# Nanobody design against vitelline membrane outer layer protein 1 homolog

The target is vitelline membrane outer layer protein 1 homolog from Hyloidea, possibly a single domain of it.

Target sequence: MLPVLLLLGTLQNLVVAETIISVPNGAPWGDWGPMETCDEDTIIQGFQLKVEKPRGRLIDDTALNGIALYCTKNSSWEVVKIIKSAEGPFGTWRPVIWCHSGFLKNFTLRVEFKVRGDNTAANNIKFTCSDGSVVEGNGLSWGTYGPWSYDCNKGLRGIQTKVQGRRGAFRDEVGLTDVKFMCR

Starting nanobody, numbered sequentially along the chain: QVQLQESGGGLVQAGGSLRLSCAASGRTLSDFAMGWFRQAPGKEREFVAAVFFEFDYTYNADSVKGRFTISRDNAKNTVSLQMNSLKPEDTAVYYCAAGKGNTIRESAIDYWGQGTQVTVSS

Predicted complex (target, then binder):
Amino acid sequence: MLPVLLLLGTLQNLVVAETIISVPNGAPWGDWGPMETCDEDTIIQGFQLKVEKPRGRLIDDTALNGIALYCTKNSSWEVVKIIKSAEGPFGTWRPVIWCHSGFLKNFTLRVEFKVRGDNTAANNIKFTCSDGSVVEGNGLSWGTYGPWSYDCNKGLRGIQTKVQGRRGAFRDEVGLTDVKFMCR
Amino acid sequence: QVQLQESGGGLVQAGGSLRLSCAASGRTLSDFAMGWFRQAPGKEREFVAAVFFEFDYTYNADSVKGRFTISRDNAKNTVSLQMNSLKPEDTAVYYCAAGKGNTIRESAIDYWGQGTQVTVSS
Repeated sequence: MLPVLLLLGTLQNLVVAETIISVPNGAPWGDWGPMETCDEDTIIQGFQLKVEKPRGRLIDDTALNGIALYCTKNSSWEVVKIIKSAEGPFGTWRPVIWCHSGFLKNFTLRVEFKVRGDNTAANNIKFTCSDGSVVEGNGLSWGTYGPWSYDCNKGLRGIQTKVQGRRGAFRDEVGLTDVKFMCR
Repeated sequence: QVQLQESGGGLVQAGGSLRLSCAASGRTLSDFAMGWFRQAPGKEREFVAAVFFEFDYTYNADSVKGRFTISRDNAKNTVSLQMNSLKPEDTAVYYCAAGKGNTIRESAIDYWGQGTQVTVSS
């Protein structure tokens, strides 16, 4: 009786763990939004970026302001839901980018260290699709890509973004600083 | 409290056009995905078209792609379906649908209209 109860307790704790993929080069600043998910019988085959366009050579910290994922019916490209987590207030949503075939399975994040203010901004993202191809976002060109995340072998299921909000009238750090994804 | 009312159905000859409209009342639905489903006699209800909020993204079923155009007017709290090059197989009752959380998945629809008949004669 006692060994069986201990085993059930440990199995329950192990089953609660969900697979989350992340990258090491996101910034520590900002607040995580909620984890947003597609339905279990859908996959993620495309993404869309909210991008604040640069306004000149003054130190304006432009960055991605949001990432949206397109939940499709398995194998059909039928969009049934669009999900996003936290987003910044600036910029516009650029055109959606699709895998040629298959689904999104991992990512790498393009990040720039800002000289002034010691802030970091996520400026673009790439994904590997399950067909082996790589799709790059239509974001910004500043900064460098870091290491690739581990794979979600069955694809992505959810997204959580970290956004640094406005810190006053004279602060310019508003935008996406990190992202992580839940696997199917 | 929320009601969806379709209009614009009727009889039309093959090759003709119709425009369906769906007026929402009880609340604004500008933060919902909205769309159209249809059901022909003896068949299961099927997806036709959707418009998702914020992104202005639209999606049409393959059977109507290039012929039907969905649009929304958030100020009037309406969604419309322009149906061109109509075929006899488009004959069905057309239902307006709205899904909270930007979903048009049929099992997750929060509000349905009562339907409007579209009949396409040969």

Every structure and binding outcome described here is predicted by computation, not measured.

## G101Y

G101Y, in the binder's CDR3, scores far below the starting design. Gly101 only grazes the target's Lys81 and Ile82, and with tyrosine in its place the binder has no reliable modelled position. A rigid ring may fit poorly in this part of the loop, although the contacts do not show why. The starting sequence remains the working design.

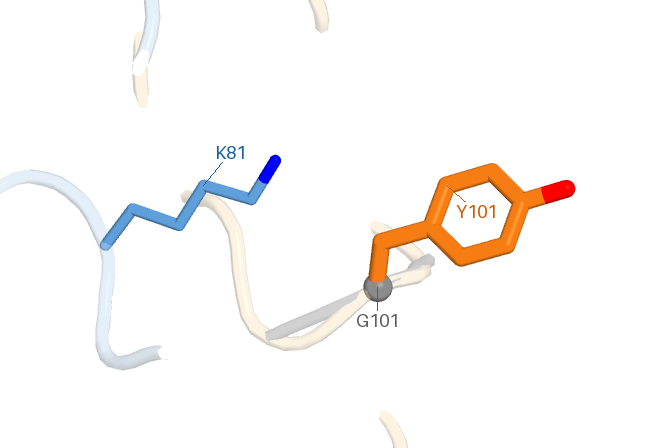
G101Y overlaid on the earlier pose near Lys81, with the old side chain in gray, the new one in orange and target residues in blue. Dashes in these pictures mark polar contacts in a single prediction; some don't hold up in repeat predictions, and the text doesn't count them.

## F52Y and T103I

Together, F52Y in CDR2 and T103I in CDR3 have a strongly negative predicted effect. In the working design, Phe52 lies against the target's Val79, Val80, Lys81 and Ile82, while Thr103 hydrogen-bonds to the Val80 backbone and touches Lys81. The variant adds a hydroxyl at a largely nonpolar contact and removes one that has a partner. No convincing complex emerges, and either mutation could be responsible. Neither is kept.

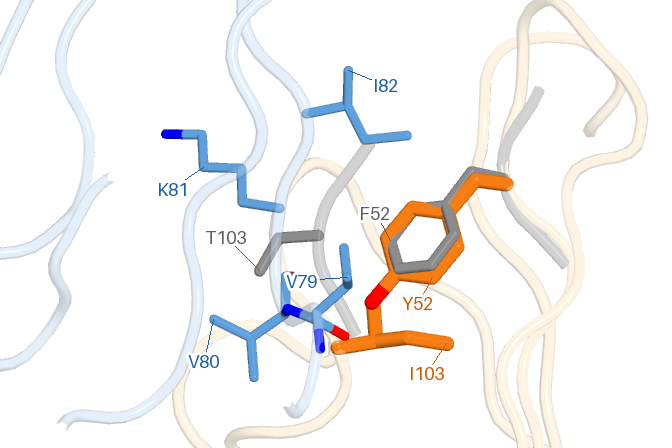
F52Y and T103I overlaid on the earlier pose, with target residues Val79 to Ile82.

## T103R

The CDR3 variant T103R outperforms the working design in silico. Threonine's hydrogen bond to the target's Val80 backbone is lost, but arginine keeps the contact with Lys81 and forms a salt bridge with Asp39. That aspartate sits in an acidic loop already engaged by the binder's Arg105, so the gain plausibly comes from a long, positive side chain reaching it. T103R joins the working design.

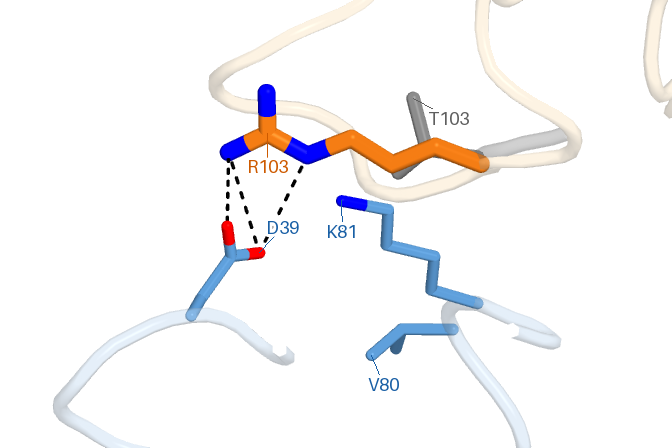
T103R with the target's Asp39, Val80 and Lys81.

## Y57V

With Y57V in CDR2, the design underperforms by a wide margin in silico. Tyr57 covers a hydrophobic patch formed by the target's Tyr70, Val79, Val96 and Trp98, whereas the valine variant cannot be placed with confidence. Valine is also hydrophobic, but it probably lacks the reach and flat face needed to span these residues. Tyr57 stays.

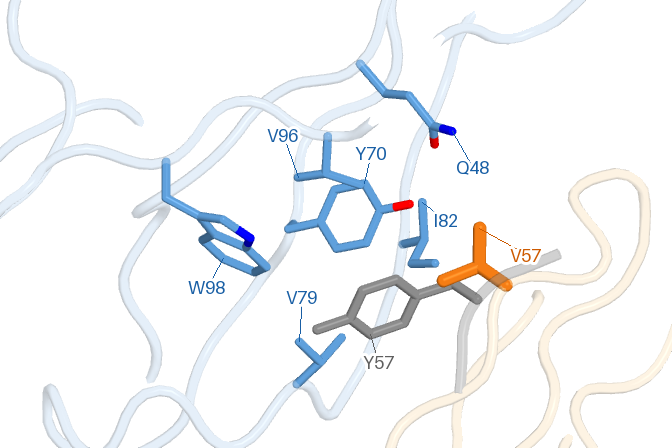
Y57V among target residues including Tyr70, Val79, Val96 and Trp98.

## F55Y

The predicted effect of F55Y, also in CDR2, is large and negative. Tyrosine meets the same target residues as phenylalanine: Ala68, Ile82, Lys84 and Trp93. Elsewhere, the binder's framework residue Phe47 loses contact with Glu78, its Glu54 loses a hydrogen bond to Trp93, and its Arg105 rests less closely against Asp39. The extra hydroxyl may be hard to accommodate and nudge the binder out of its best fit. The mutation is dropped.

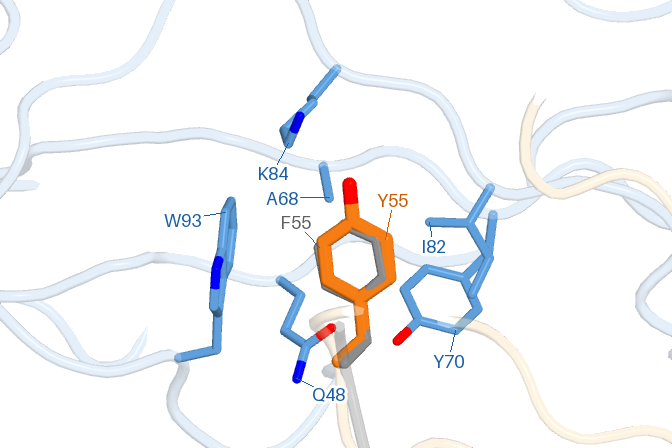
F55Y with target residues including Ala68, Ile82, Lys84 and Trp93.

## N102M

N102M in CDR3 scores far below the working design. Asn102 makes a backbone-to-backbone hydrogen bond with the target's Ile82. In the variant the binder shifts, and Met102 merely brushes Trp29, Gln164 and Glu173. The binder also loses the Arg103 salt bridge to Asp39, the Phe52 contact with Val80 and the Glu54 hydrogen bond to Trp93. Methionine has the same backbone groups, so the asparagine side chain may help hold the loop in shape. Asn102 is retained.

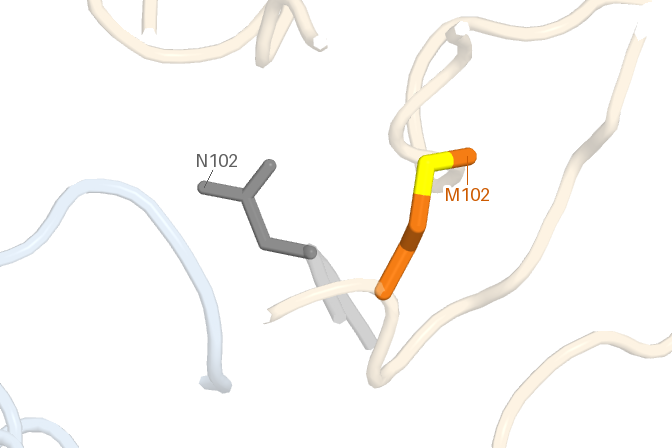
N102M with the earlier binder overlaid on the new pose, and no target residue near enough to draw.

## F52L

Changing the CDR2 residue Phe52 through F52L has a strongly negative predicted effect. The phenyl ring rests on the target's Val79, Val80 and Ile82, and leucine yields no dependable binding arrangement. Since leucine is nonpolar too, this suggests that the ring's size and shape matter as well as its hydrophobicity. The working design is unchanged.

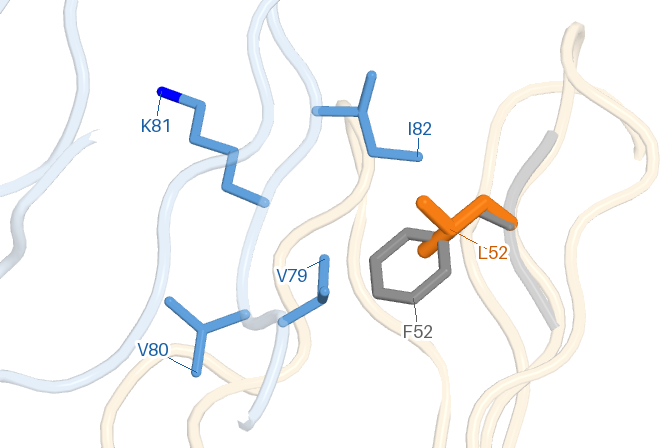
F52L overlaid on the earlier pose, beside the target's Val79, Val80, Lys81 and Ile82.

## Y57F

Y57F scores about level with the working design. Phenylalanine keeps tyrosine's contacts with the target's Tyr70, Val79 and Trp98, and touches Ile82 in place of Val96. Read alongside Y57V, this suggests that the aromatic ring does the work at this CDR2 position and the hydroxyl adds little. With no clear gain, Tyr57 is kept.

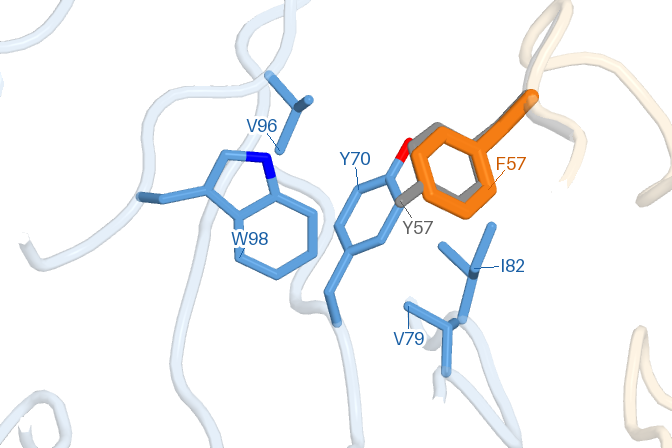
Y57F with the target's Tyr70, Val79, Ile82, Val96 and Trp98.

## I104K

In silico, the CDR3 mutation I104K underperforms badly. The backbone of Ile104 hydrogen-bonds to the backbone of the target's Val80, and the lysine variant has no trustworthy docked structure. Lysine could in principle make the same bond, so the cause presumably lies in the side chain. A flexible, charged residue between the binder's Arg103 and Arg105 may support the loop less well than a hydrophobic one. It is not adopted.

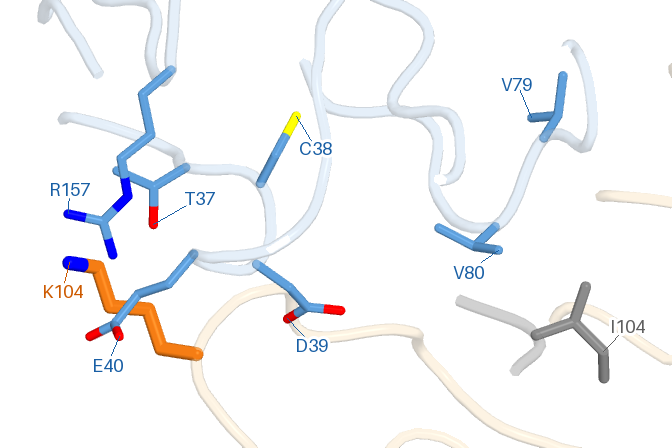
I104K overlaid on the earlier pose, with target residues including Asp39, Glu40, Val79, Val80 and Arg157.

## I104V

I104V scores far below the working design. The backbone hydrogen bond to the target's Val80 survives, but the binder's Arg105 loses contact with Val80 and its Glu54 no longer bonds to Trp93. Arg103 also comes close to the like-charged Lys81 of the target. Valine is only one carbon smaller than isoleucine, yet that bulk may help position the neighboring arginines. The mutation is set aside.

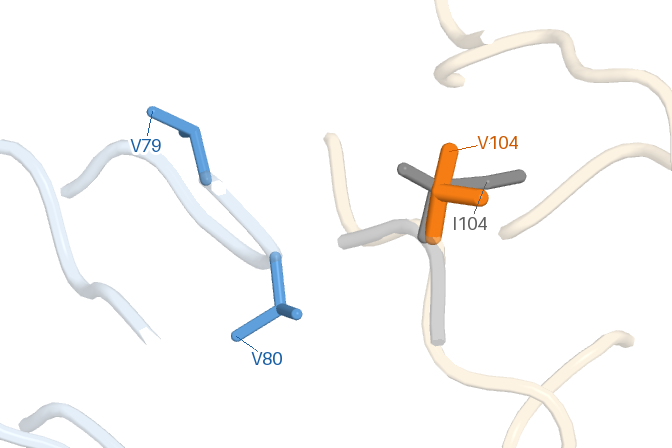
I104V next to the target's Val79 and Val80.

## F52Q

For F52Q, the predicted effect is sharply negative. Glutamine puts a flexible polar amide where phenylalanine covers the target's Val79, Val80 and Ile82, and the prediction settles on no credible complex. As with leucine, losing the broad nonpolar ring is the likely cause. Phe52 remains in CDR2.

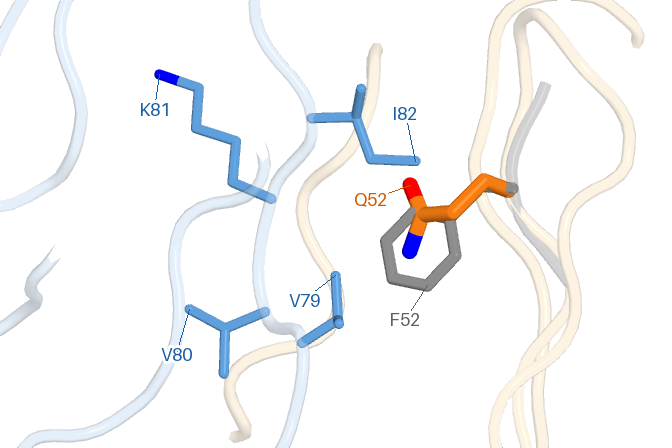
F52Q overlaid on the earlier pose, with the target's Val79 to Ile82.

## F55W

The F55W variant underperforms the working design heavily in silico. Phe55 sits among the target's Ala68, Ile82, Lys84 and Trp93, but with tryptophan the binder's placement becomes uncertain. Tyrosine and tryptophan both enlarge the side chain and add a polar group, so this site appears to suit a plain phenyl ring. Phe55 stays.

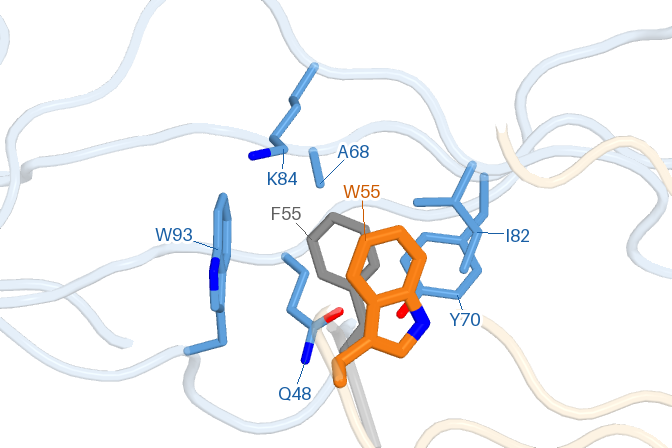
F55W overlaid on the earlier pose, with target residues including Ala68, Ile82, Lys84 and Trp93.

## I104F

I104F scores above the working design. Phenylalanine keeps the backbone hydrogen bond to the target's Val80 and makes no new target contact itself. Nearby, the binder's Asn102 now nestles against Ile82. Its Phe52 loses contact with Val80, its Arg105 sits less closely against Asp39, and the Glu54 hydrogen bond to Trp93 disappears.

These changes do not clearly explain the gain. One reading that fits lysine, valine and phenylalanine is that hydrophobic bulk here supports CDR3 against the target strand. The result also shows that a design can improve without the bond to Trp93. I104F is carried forward alongside T103R.

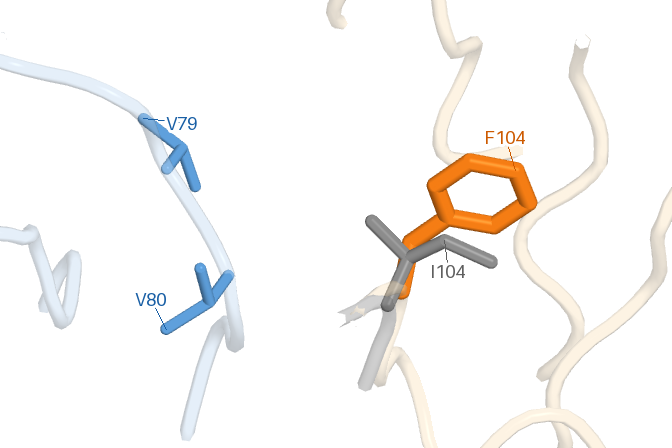
I104F next to the target's Val79 and Val80.

## F55Y and Y59D

The CDR2 pair F55Y and Y59D has a large negative predicted effect. Beforehand, Phe55 contacts the target's Ala68, Ile82, Lys84 and Trp93, and Tyr59 lies along Trp77 and Glu78. The variant cannot be docked reliably. Aspartate removes a ring and could place a negative charge near Glu78, but F55Y was already very costly alone, so the share due to Y59D is unknown. Both are discarded.

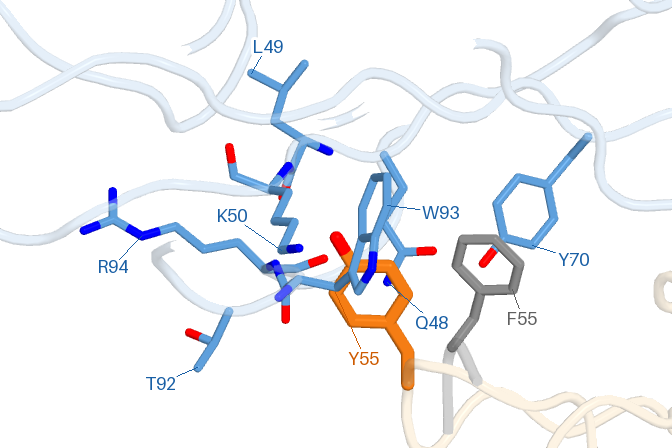
F55Y overlaid on the earlier pose, with target residues including Gln48, Lys50, Tyr70 and Trp93.

## N102D

With N102D, the design scores far below the working design. Asn102 both touches the target's Ile82 and shares a backbone hydrogen bond with it, while the aspartate variant gives no well-defined complex. Aspartate is nearly the same shape, but it is charged and its side chain cannot donate a hydrogen bond. Together with N102M, this suggests that CDR3 depends on a small neutral amide here. Asn102 stays.

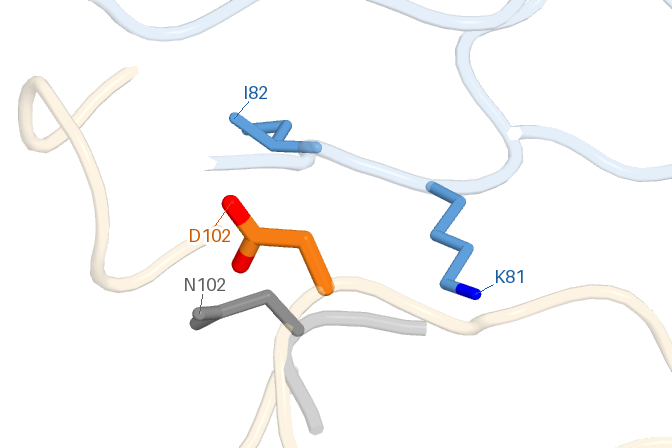
N102D overlaid on the earlier pose, near the target's Lys81 and Ile82.

## R103T

R103T, which restores the starting residue, underperforms markedly in silico. Threonine still touches the target's Lys81, but the salt bridge to Asp39 is gone and the original hydrogen bond to Val80 does not return. The binder's Phe52 regains contact with Val80, while its Asn102 loses the close fit against Ile82, apart from the backbone bond. This supports the view that reaching Asp39 is valuable, and Arg103 is retained.

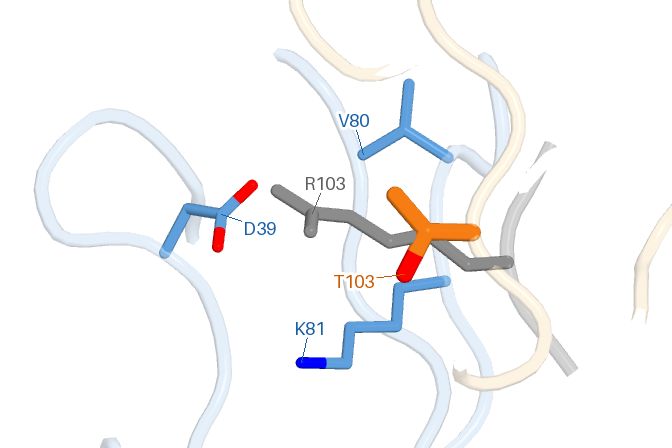
R103T with the target's Asp39, Val80 and Lys81.

## T58S and G101R

Combined, T58S in CDR2 and G101R in CDR3 outperform the working design in silico. Neither threonine nor serine at position 58 makes a steady target contact, and Arg101, like glycine, only skims the target's Lys81 and Ile82. The contacts do not explain the gain, and neither mutation can be credited alone. Position 101 evidently can hold a large side chain in this background, so size alone is unlikely to explain the G101Y result. Both mutations are kept.

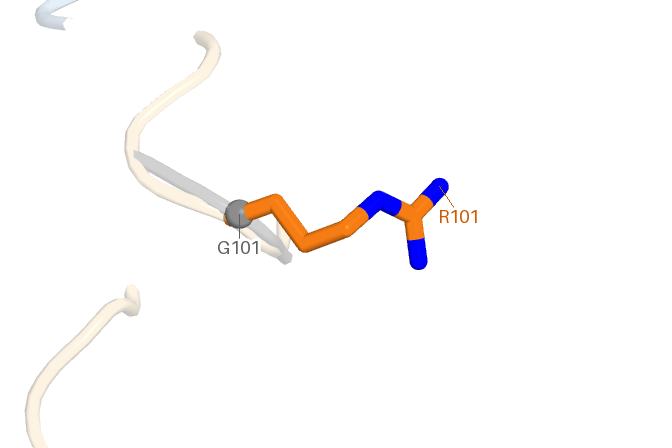
G101R, with no target residue near enough to draw.

## The final design

The best design overall carries T58S, G101R, T103R and I104F. It scores far above the starting nanobody, and its interface is predicted with confidence.

Final sequence: QVQLQESGGGLVQAGGSLRLSCAASGRTLSDFAMGWFRQAPGKEREFVAAVFFEFDYSYNADSVKGRFTISRDNAKNTVSLQMNSLKPEDTAVYYCAAGKRNRFRESAIDYWGQGTQVTVSS

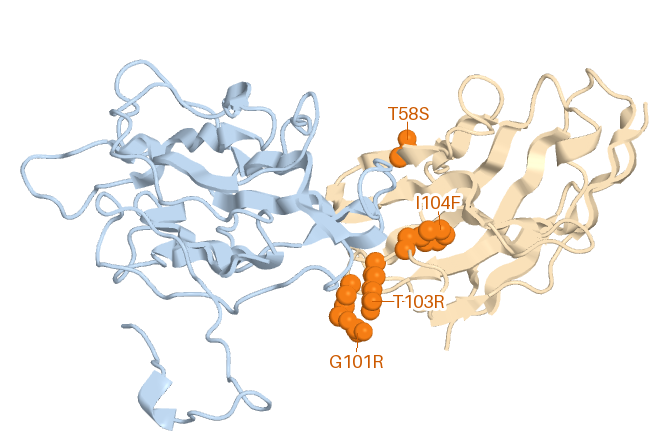
The whole final complex, with the target in pale blue, the binder in pale orange and side chains that differ from the start as orange spheres.

## What the predictions favor for this target

The predictions favor an aromatic CDR2 spread over the target's hydrophobic surface. Binder position 52 prefers phenylalanine against Val79 and Ile82, and position 55 prefers phenylalanine among Gln48, Ala68, Ile82 and Trp93. Position 57 takes either tyrosine or phenylalanine over the patch around Tyr70, Val79 and Trp98. The binder's Tyr59 and Phe47 add contacts at Glu78, and its Glu54 forms a salt bridge with Lys84 despite lying near Glu87, although no variant tests these residues in isolation.

In CDR3, the models favor backbone pairing with the target strand, from Asn102 to Ile82 and from Phe104 to Val80. The side chains still matter: asparagine does best at 102, and a bulky hydrophobic residue at 104. Arginine at 103 reaches the target's Asp39, alongside Arg105, which pairs with Asp39 and Asp41. Ser58 and Arg101 are supported only as a pair.

The changes to avoid, by these predictions, are replacing the rings at 52 or 57 with non-aromatic side chains, enlarging Phe55, and putting tyrosine at 101, methionine or aspartate at 102, or lysine or valine at 104. The models also disfavor giving up the positive charge at 103 that meets the target's acidic loop.